A minibinder against a Vagococcus recombinase family protein, one substitution at a time

The target is a recombinase family protein from Vagococcus; the sequence below may cover only one of its domains. The binder is a 65-residue minibinder. Structures and binding outcomes alike are computed here, not measured in a laboratory, so whether any of these designs really binds is unknown.

Target sequence: MGKKILGYVQQEANKKEMMGKSDFLFKPTKGLSKIANLQEFAAKSDEFILLTHSLDDLNLQLIQFFPILEALKDRDHVIRFVEQGLAEPLPHEVYFEILVELASSEKRTMQRRYEKSKIQAQAKGKTFGRPVIDERTIKQIQSLYMVERRSIREISQKCEVSVGTVHKYIKEVR

Starting binder sequence: MSKKEKKEKKLRKEIMKVVREEIKEFGEEIENSDEGPDAFEKHRKIQIATLAKLYKLLSEILKKQ

This is the structural model for those sequences.
């Protein structure tokens, strides 16, 4: 007996189709961000075949999606898409591999640009005096914004700092 | 290895060659794009253009099958 299909759908317009193609729909946890909910969805890959509608339905950049893609790749699992946007469908594993490679390329590029921005900020004298918060937390704030493209509110919540503190440190590397 | 399996392996190899070439160009376009408050929108446009080009190239490969 094969695994049941768990569907993730973001946009109402696609919900009826996803209901017809899934055994269950994933129920987002109230209060979690889109990325956090997608990470919880991805964690179900041992129990379910994971299905989503399309990149357009998710409405994210590939770099934002990369943590989900990487987690699935590390477990040797995939997420399937109802709509790939091709004249003929690719095997799900091939389409997934393409998305991982594109997201990886964007992440590597943004990491290089972040390191350059950090060097420039340090050259402007940010090395004087001790920061109010831990340097590791500052690095986390900056990476979440510059590389992972997380919202300021999400960064504030994740790093347990004020929105004003997030604004302060992302300005240093912008 | 069956005739079908050999054909699928060849197709996958051809697909991934095209994909890797376009990924190199995608990375260069992202690297050269302006950073700033509208960076998300600019990167989204580059992503859409890259996917559109990939879809066209991959569809041509698939039609030959």
């Amino acid at each position: 007996m094969g695994k049941k299909i768990l569907g993730y759908v973001q946009q109402e317009a696609n919900k009826k189709e996803m209901m017809g193609k899934s055994d269950f729909l994933f129920k987002p946890t109230k209060g979690l961000s889109k990325i956090a909910n997608l990470q919880e969805f991805a964690a179900k890959s041992d129990e379910f075949i994971l299905l989503t509608h399309s990149l357009d339905d998710l409405n994210l950049q590939l770099i934002q999606f990369f943590p989900i893609l990487e987690a699935l790749k590390d477990r040797d699992h995939v997420i399937r898409f109802v709509e790939q946007g091709l004249a003929e469908p690719l095997p799900h594993e091939v389409y997934f591999e393409i998305l991982v490679e594109l997201a990886s390329s964007e992440k590597r590029t943004m990491q290089r640009r972040y390191e350059k921005s950090k060097i420039q900020a340090q050259a402007k004298g940010k090395t004087f005096g001790r920061p109010v918060i831990d340097e590791r937390t500052i690095k986390q704030i900056q990476s979440l914004y510059m590389v992972e493209r997380r919202s300021i509110r999400e960064i504030s919540q994740k790093c347990e700092v004020s929105v004003g503190t997030v604004h302060k440190y992302i300005k240093e590397v912008r | 290895m069956s005739k079908k399996e050999k054909k699928e392996k060849k197709l996958r190899k051809e697909i991934m060659k095209v994909v890797r070439e376009e990924i190199k160009e995608f990375g260069e376009e992202i690297e050269n794009s302006d950073e700033g408050p509208d960076a998300f929108e600019k990167h989204r446009k580059i992503q859409i253009a890259t996917l559109a080009k990939l879809y066209k190239l991959l569809s041509e490969i698939l039609k030959k099958q």

The starting binder lays two helices against the target. Helix 1 runs along the target helix that carries E97, I98, E101, L102, E106, T109 and M110. Its V19 and I23 cover the greasy I98 and L102, while R12 pairs with the target's E97 and E31 with its R112. A short loop follows, where S33 and E35 meet the target's R113. Helix 2 then comes back across a second surface: F40 and Q47 near the target's Q61 and L62, and Y55, S59 and L62 of the binder near the target loop from Q84 to L90. Each variant below is compared with the incumbent, the best design so far.

The first substitution is F40E, near the start of helix 2. In the F40E variant, recognition of the target is predicted to be poorer than in the incumbent. F40 lies against the target's Q61 and R149; E40 forms a salt bridge with R149 but loses the contact with Q61. The new charge pair probably does not repay the loss of a broad aromatic surface. F40 stays.

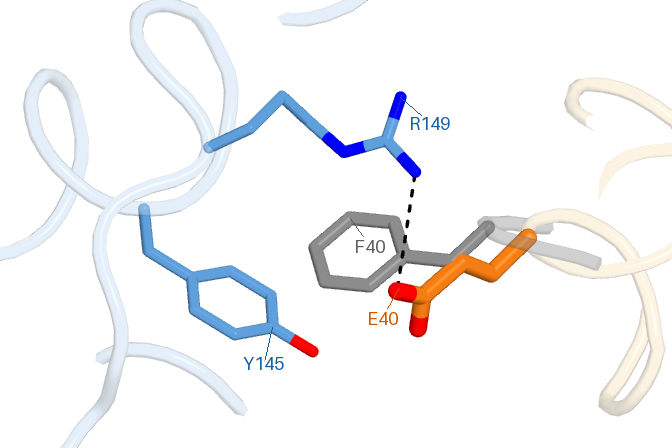
Close-up of F40E, the old binder laid onto the new pose, with the old side chain gray, the new one orange and the target's Y145 and R149 blue. Here and below, any dashes link polar atoms that lie close in one sampled model; the text counts only contacts that most of the models share.

Next comes I23A, in the middle of helix 1. Carrying I23A, the binder is expected to attach to the target more firmly. Both side chains touch the target's E101 and L102, but A23 also gains a hydrogen bond from its backbone to S105, and the neighboring G27 gains one to T109. A smaller side chain likely lets the two helices sit closer together. Y55 loses its hydrogen bond to the target's Y95. I23A is carried forward.

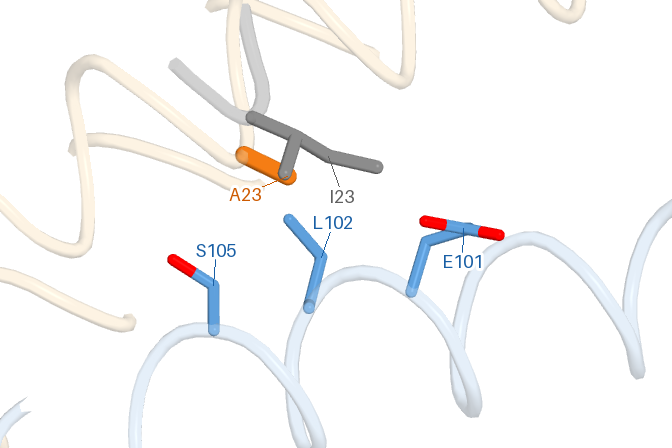
Close-up of I23A, with the target's E101, L102 and S105 drawn.

On helix 2, the substitution is Y55N. Under Y55N, binding to the target is computed to be better. Y55 rests against the target's G85 and L86. N55 keeps L86, gives up G85, and uses its side chain to hydrogen-bond the backbone of A87. A compact polar side chain seems to suit this exposed loop backbone better than a large ring. The incumbent now carries I23A and Y55N.

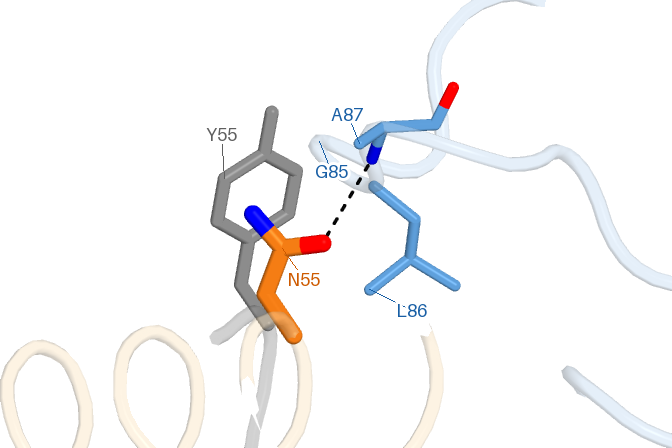
Close-up of Y55N, with the target's G85, L86 and A87 drawn.

In the loop between the helices, S33D is tried. The S33D variant is predicted to leave this binder less able to bind the target. The contacts do not explain why: the backbone hydrogen bond to the target's R113 survives, and a negative charge near an arginine might have been expected to help. Elsewhere, N55 gains contact with A87 while R12 loses V94. S33 is retained.

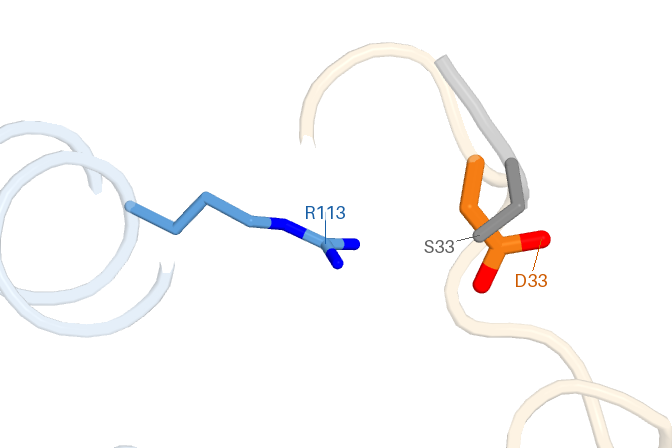
Close-up of S33D, with the target's R113 drawn.

A23L puts a larger greasy side chain back at position 23. In the A23L variant, recognition of the target is predicted to be far poorer than in the incumbent. L23 still touches the target's E101 and L102, but the backbone hydrogen bond to S105 disappears, as do those from G27 to S105 and T109. New contacts from I15, F26 and F40 do not make up for this. The likely cause is bulk holding the helices apart, so A23 remains.

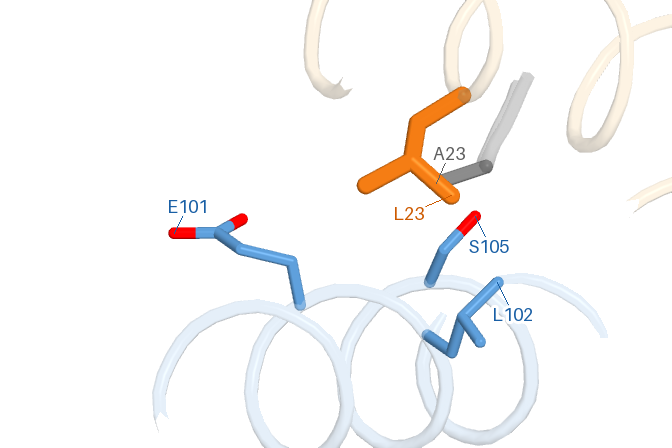
Close-up of A23L, with the target's E101, L102 and S105 drawn.

L51Y falls on the inner side of helix 2. Carrying L51Y, the binder is expected to attach to the target less firmly. L51 only grazes the target's L55 and L102, whereas Y51 makes a fuller contact with L102. The cost appears nearby: R44 loses its hydrogen bond to N59, and Q47 loses both its packing against L62 and its hydrogen bond to that residue's backbone. The bulkier ring may be disturbing its neighbors. L51 is kept.

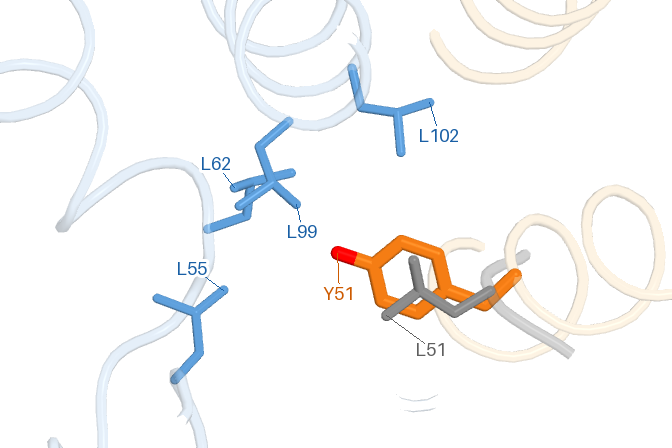
Close-up of L51Y, with the target's L55, L62, L99 and L102 drawn.

F26L trims an aromatic side chain on helix 1. Under F26L, binding to the target is computed to be much worse. F26 reaches the target's L62, L102 and E106; L26 reaches only L102, and G27 loses its backbone hydrogen bond to S105. Leucine is greasy too, so the missing size of the ring is the probable reason. The incumbent is unchanged.

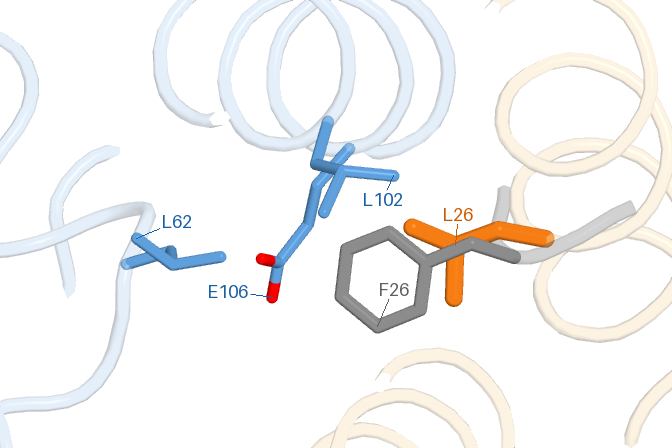
Close-up of F26L, with the target's L62, L102 and E106 drawn.

Beside it, G27Q adds a long polar side chain where there was none. The G27Q variant is predicted to leave this binder far less able to bind the target. The backbone of G27 hydrogen-bonds S105 and T109; Q27 loses both bonds and merely brushes S105, R108, T109 and R112. A23 also loses its contacts with E101 and L102. There is probably no room for a side chain here. Glycine stays.

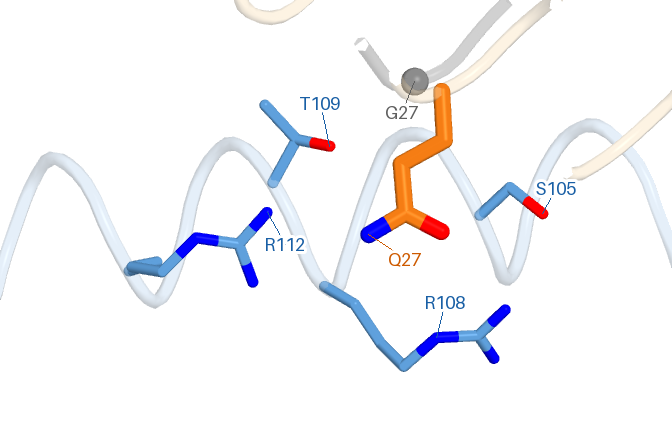
Close-up of G27Q, with the target's S105, R108, T109 and R112 drawn.

L58Q swaps a greasy side chain for a polar one on helix 2. In the L58Q variant, recognition of the target is predicted to be far poorer than in the incumbent. L58 lightly touches the target's L90 and I98; Q58 settles against L90 alone, while H43 loses M110 and L54 loses L102. A polar amide is likely a poor match for these greasy surroundings. L58 is retained.

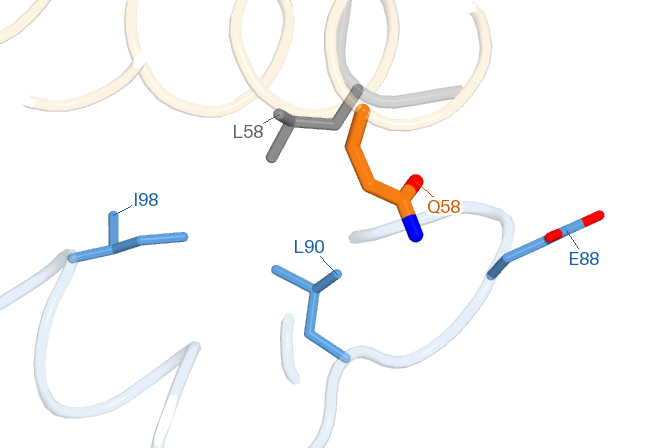
Close-up of L58Q, with the target's E88, L90 and I98 drawn.

G27D returns to the glycine with a shorter, charged side chain. Carrying G27D, the binder is expected to attach to the target much less firmly. D27 still hydrogen-bonds S105 and T109 and even rests against S105, yet A23 loses E101 and L102, and E31 loses T109. As with glutamine, the added side chain probably crowds the contact between helices. G27 stays.

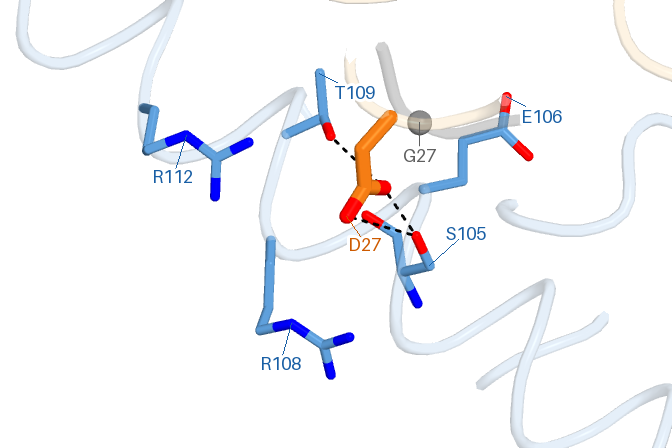
Close-up of G27D, with the target's S105, E106, R108, T109 and R112 drawn.

E31K reverses a charge near the end of helix 1. Under E31K, binding to the target is computed to be worse. E31 touches T109, forms a salt bridge with R112 and hydrogen-bonds R113 through its backbone. K31 keeps only a faint contact with T109. A positive charge beside two target arginines is likely repelled. The incumbent holds.

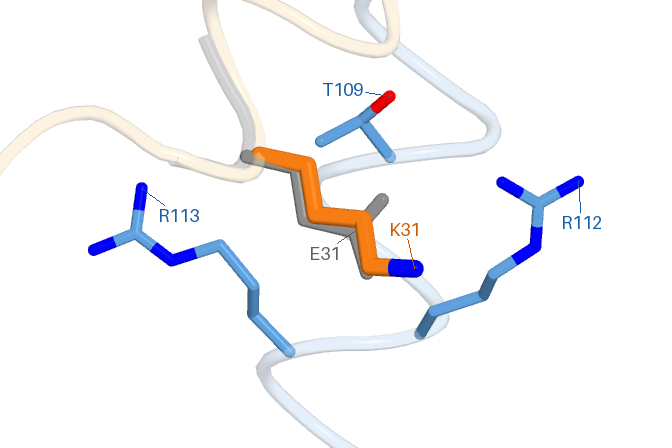
Close-up of E31K, with the target's T109, R112 and R113 drawn.

Q47M replaces a polar side chain on helix 2 with a greasy one of similar length. The Q47M variant is predicted to leave this binder better able to bind the target. Q47 hydrogen-bonds the backbone of the target's L60 and L62 and lies against L62; M47 keeps only the packing against L62. Around it, T50 and L51 gain L102 and L54 gains I98, though R12, F26 and R44 each lose a contact. A nonpolar side chain probably suits L62 better. The incumbent now carries I23A, Y55N and Q47M.

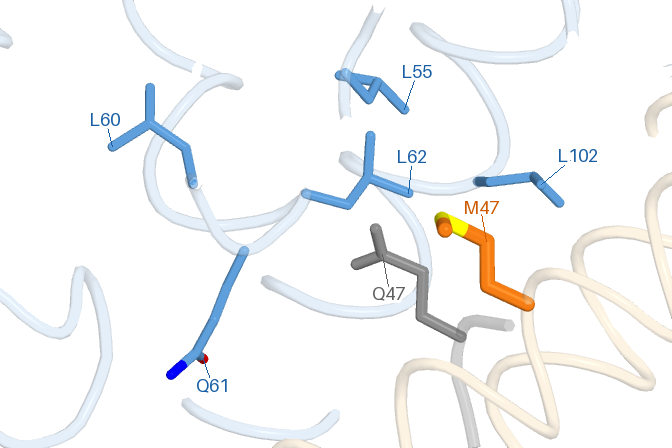
Close-up of Q47M, with the target's L55, L60, Q61, L62 and L102 drawn.

K63R exchanges one positive side chain for another near the end of helix 2. In the K63R variant, recognition of the target is predicted to be about equal to that of the incumbent. Both residues form a salt bridge with the target's E88, and N55 gains a contact with E88 as well. Keeping the charge seems to be enough. K63 stays.

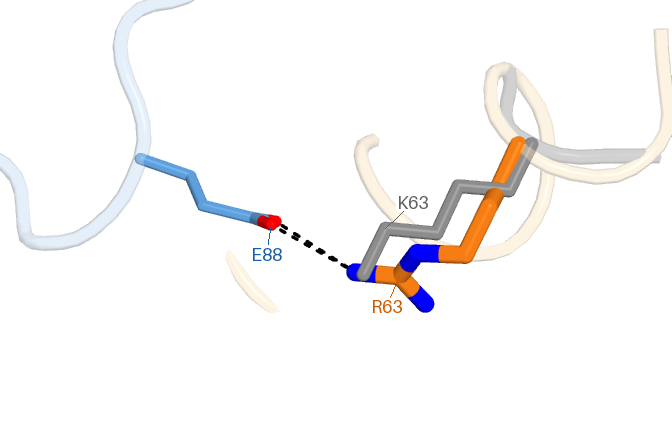
Close-up of K63R, with the target's E88 drawn.

S33T revisits the loop with a slightly larger hydroxyl side chain. Carrying S33T, the binder is expected to attach to the target with about equal firmness. The backbone hydrogen bond to R113 is the same before and after, which fits the small change in chemistry. S33 is retained.

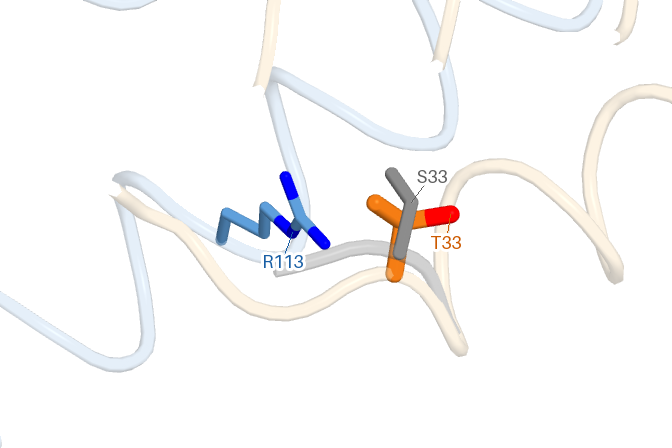
Close-up of S33T, with the target's R113 drawn.

A23Y places a large aromatic side chain at position 23. Under A23Y, binding to the target is computed to be much worse. The modelled placement of this variant is too uncertain for its contacts to be read. Still, the result fits the view that bulk is unwelcome where A23 meets E101, L102 and S105. The alanine remains.

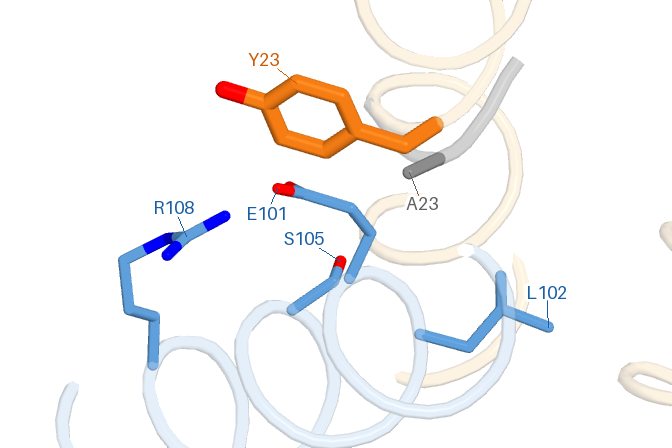
Close-up of A23Y, with the target's E101, L102, S105 and R108 drawn.

F26I tests a branched greasy side chain in place of the ring. The F26I variant is predicted to leave this binder far less able to bind the target. F26 now lies against L102; I26 hardly reaches it. R20 loses its salt bridge with E101, A23 its contact with E101, and G27 its backbone hydrogen bond to S105, while M16 gains I98 and N55 gains A87. As with leucine, the side chain is probably too small to replace phenylalanine. F26 stays.

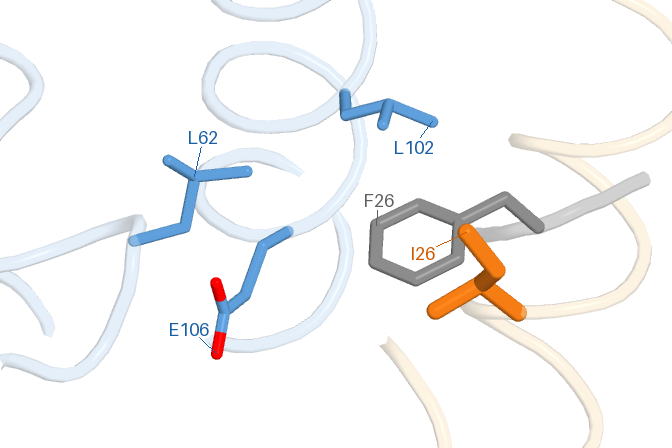
Close-up of F26I, with the target's L62, L102 and E106 drawn.

I30H brings a polar ring to the end of helix 1. In the I30H variant, recognition of the target is predicted to be far poorer than in the incumbent. I30 covers T109, and its backbone hydrogen-bonds R113; H30 loses both and lies against E106 instead. On helix 2, L51 loses L102, and L54 and L58 lose I98. The loss of a greasy side chain is a likely contributor. I30 is kept.

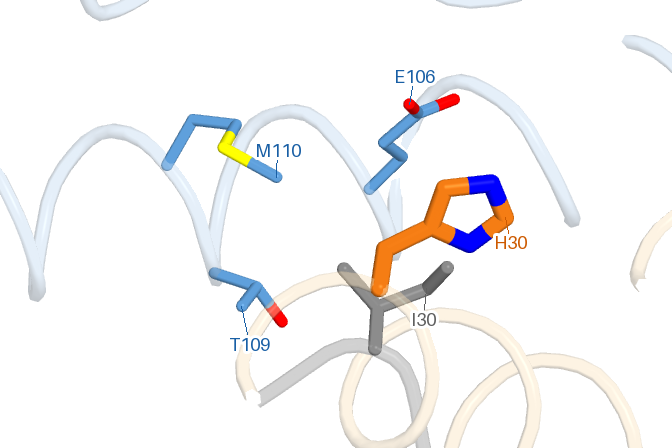
Close-up of I30H, with the target's E106, T109 and M110 drawn.

R20Q removes a positive charge from helix 1. Carrying R20Q, the binder is expected to attach to the target with about equal firmness. R20 both touches E101 and forms a salt bridge with it; Q20 keeps the touch without the salt bridge. That charge pair, then, probably adds little overall. The incumbent stands.

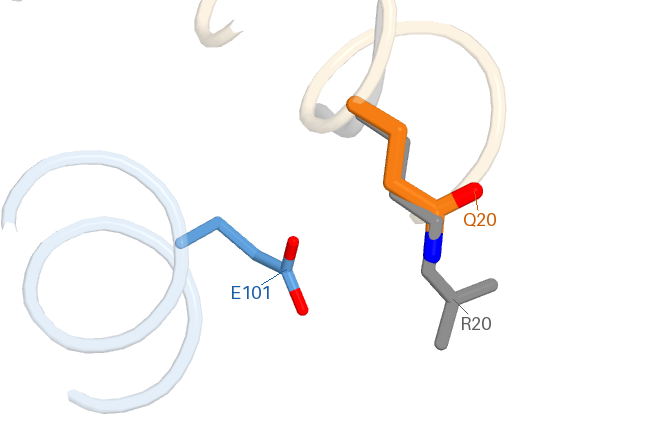
Close-up of R20Q, with the target's E101 drawn.

I30T offers a smaller, more polar side chain at position 30. Under I30T, binding to the target is computed to be much worse. T30 barely meets E106 and M110, losing T109 and the backbone hydrogen bond to R113. S33 and E35 also lose contacts with R113, and N55 loses its hydrogen bond to A87; new contacts from F40, H43 and L51 do not compensate. Like histidine, threonine probably offers too little greasy surface. I30 stays.

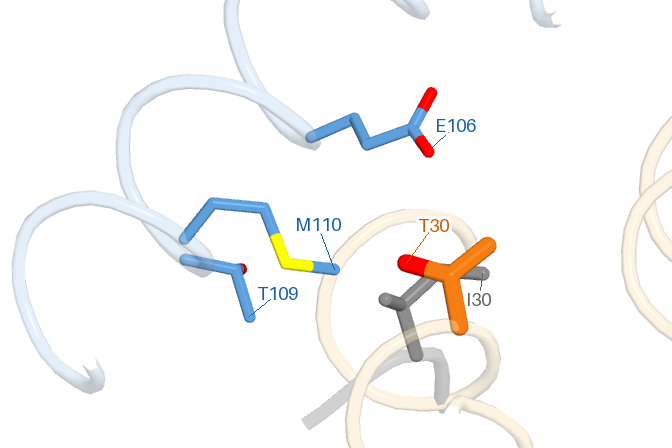
Close-up of I30T, with the target's E106, T109 and M110 drawn.

The overall best design is therefore the starting binder with I23A+Y55N+Q47M, predicted to bind far better than the start.

Best binder sequence: MSKKEKKEKKLRKEIMKVVREEAKEFGEEIENSDEGPDAFEKHRKIMIATLAKLNKLLSEILKKQ

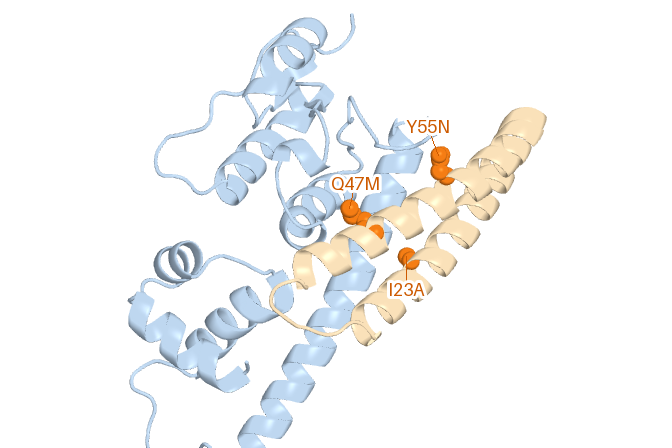
The whole final complex, with the target pale blue, the binder pale orange and the side chains that differ from the start shown as orange spheres.

What does this target want from a binder? Along its helix from E97 to R113, the predictions favor a close-fitting partner helix: alanine at position 23, where isoleucine, leucine and tyrosine all fare worse, and glycine at 27, where even aspartate is costly. Beside them, position 26 needs the full size of phenylalanine against L102, and position 30 needs isoleucine near T109. At position 31, a negative charge suits R112 and R113, and lysine should be avoided. The neighboring loop is less simple: serine or threonine serves equally well at 33, but aspartate does not, for reasons the contacts leave open.

On the second helix, the predictions favor phenylalanine at 40, methionine at 47 against L62, and leucine at 51 and 58 facing the greasy patch of L102, I98 and L90. Glutamate at 40, tyrosine at 51 and glutamine at 58 are best avoided. Asparagine at 55 suits the backbone around A87, and either lysine or arginine at 63 can pair with E88. Position 20 is forgiving, since glutamine does as well there as arginine. Above all, the predictions favor small residues where the helices meet closely, greasy ones over the target's leucines and isoleucine, and charges opposite to those they face, though a new salt bridge does not by itself make up for lost packing.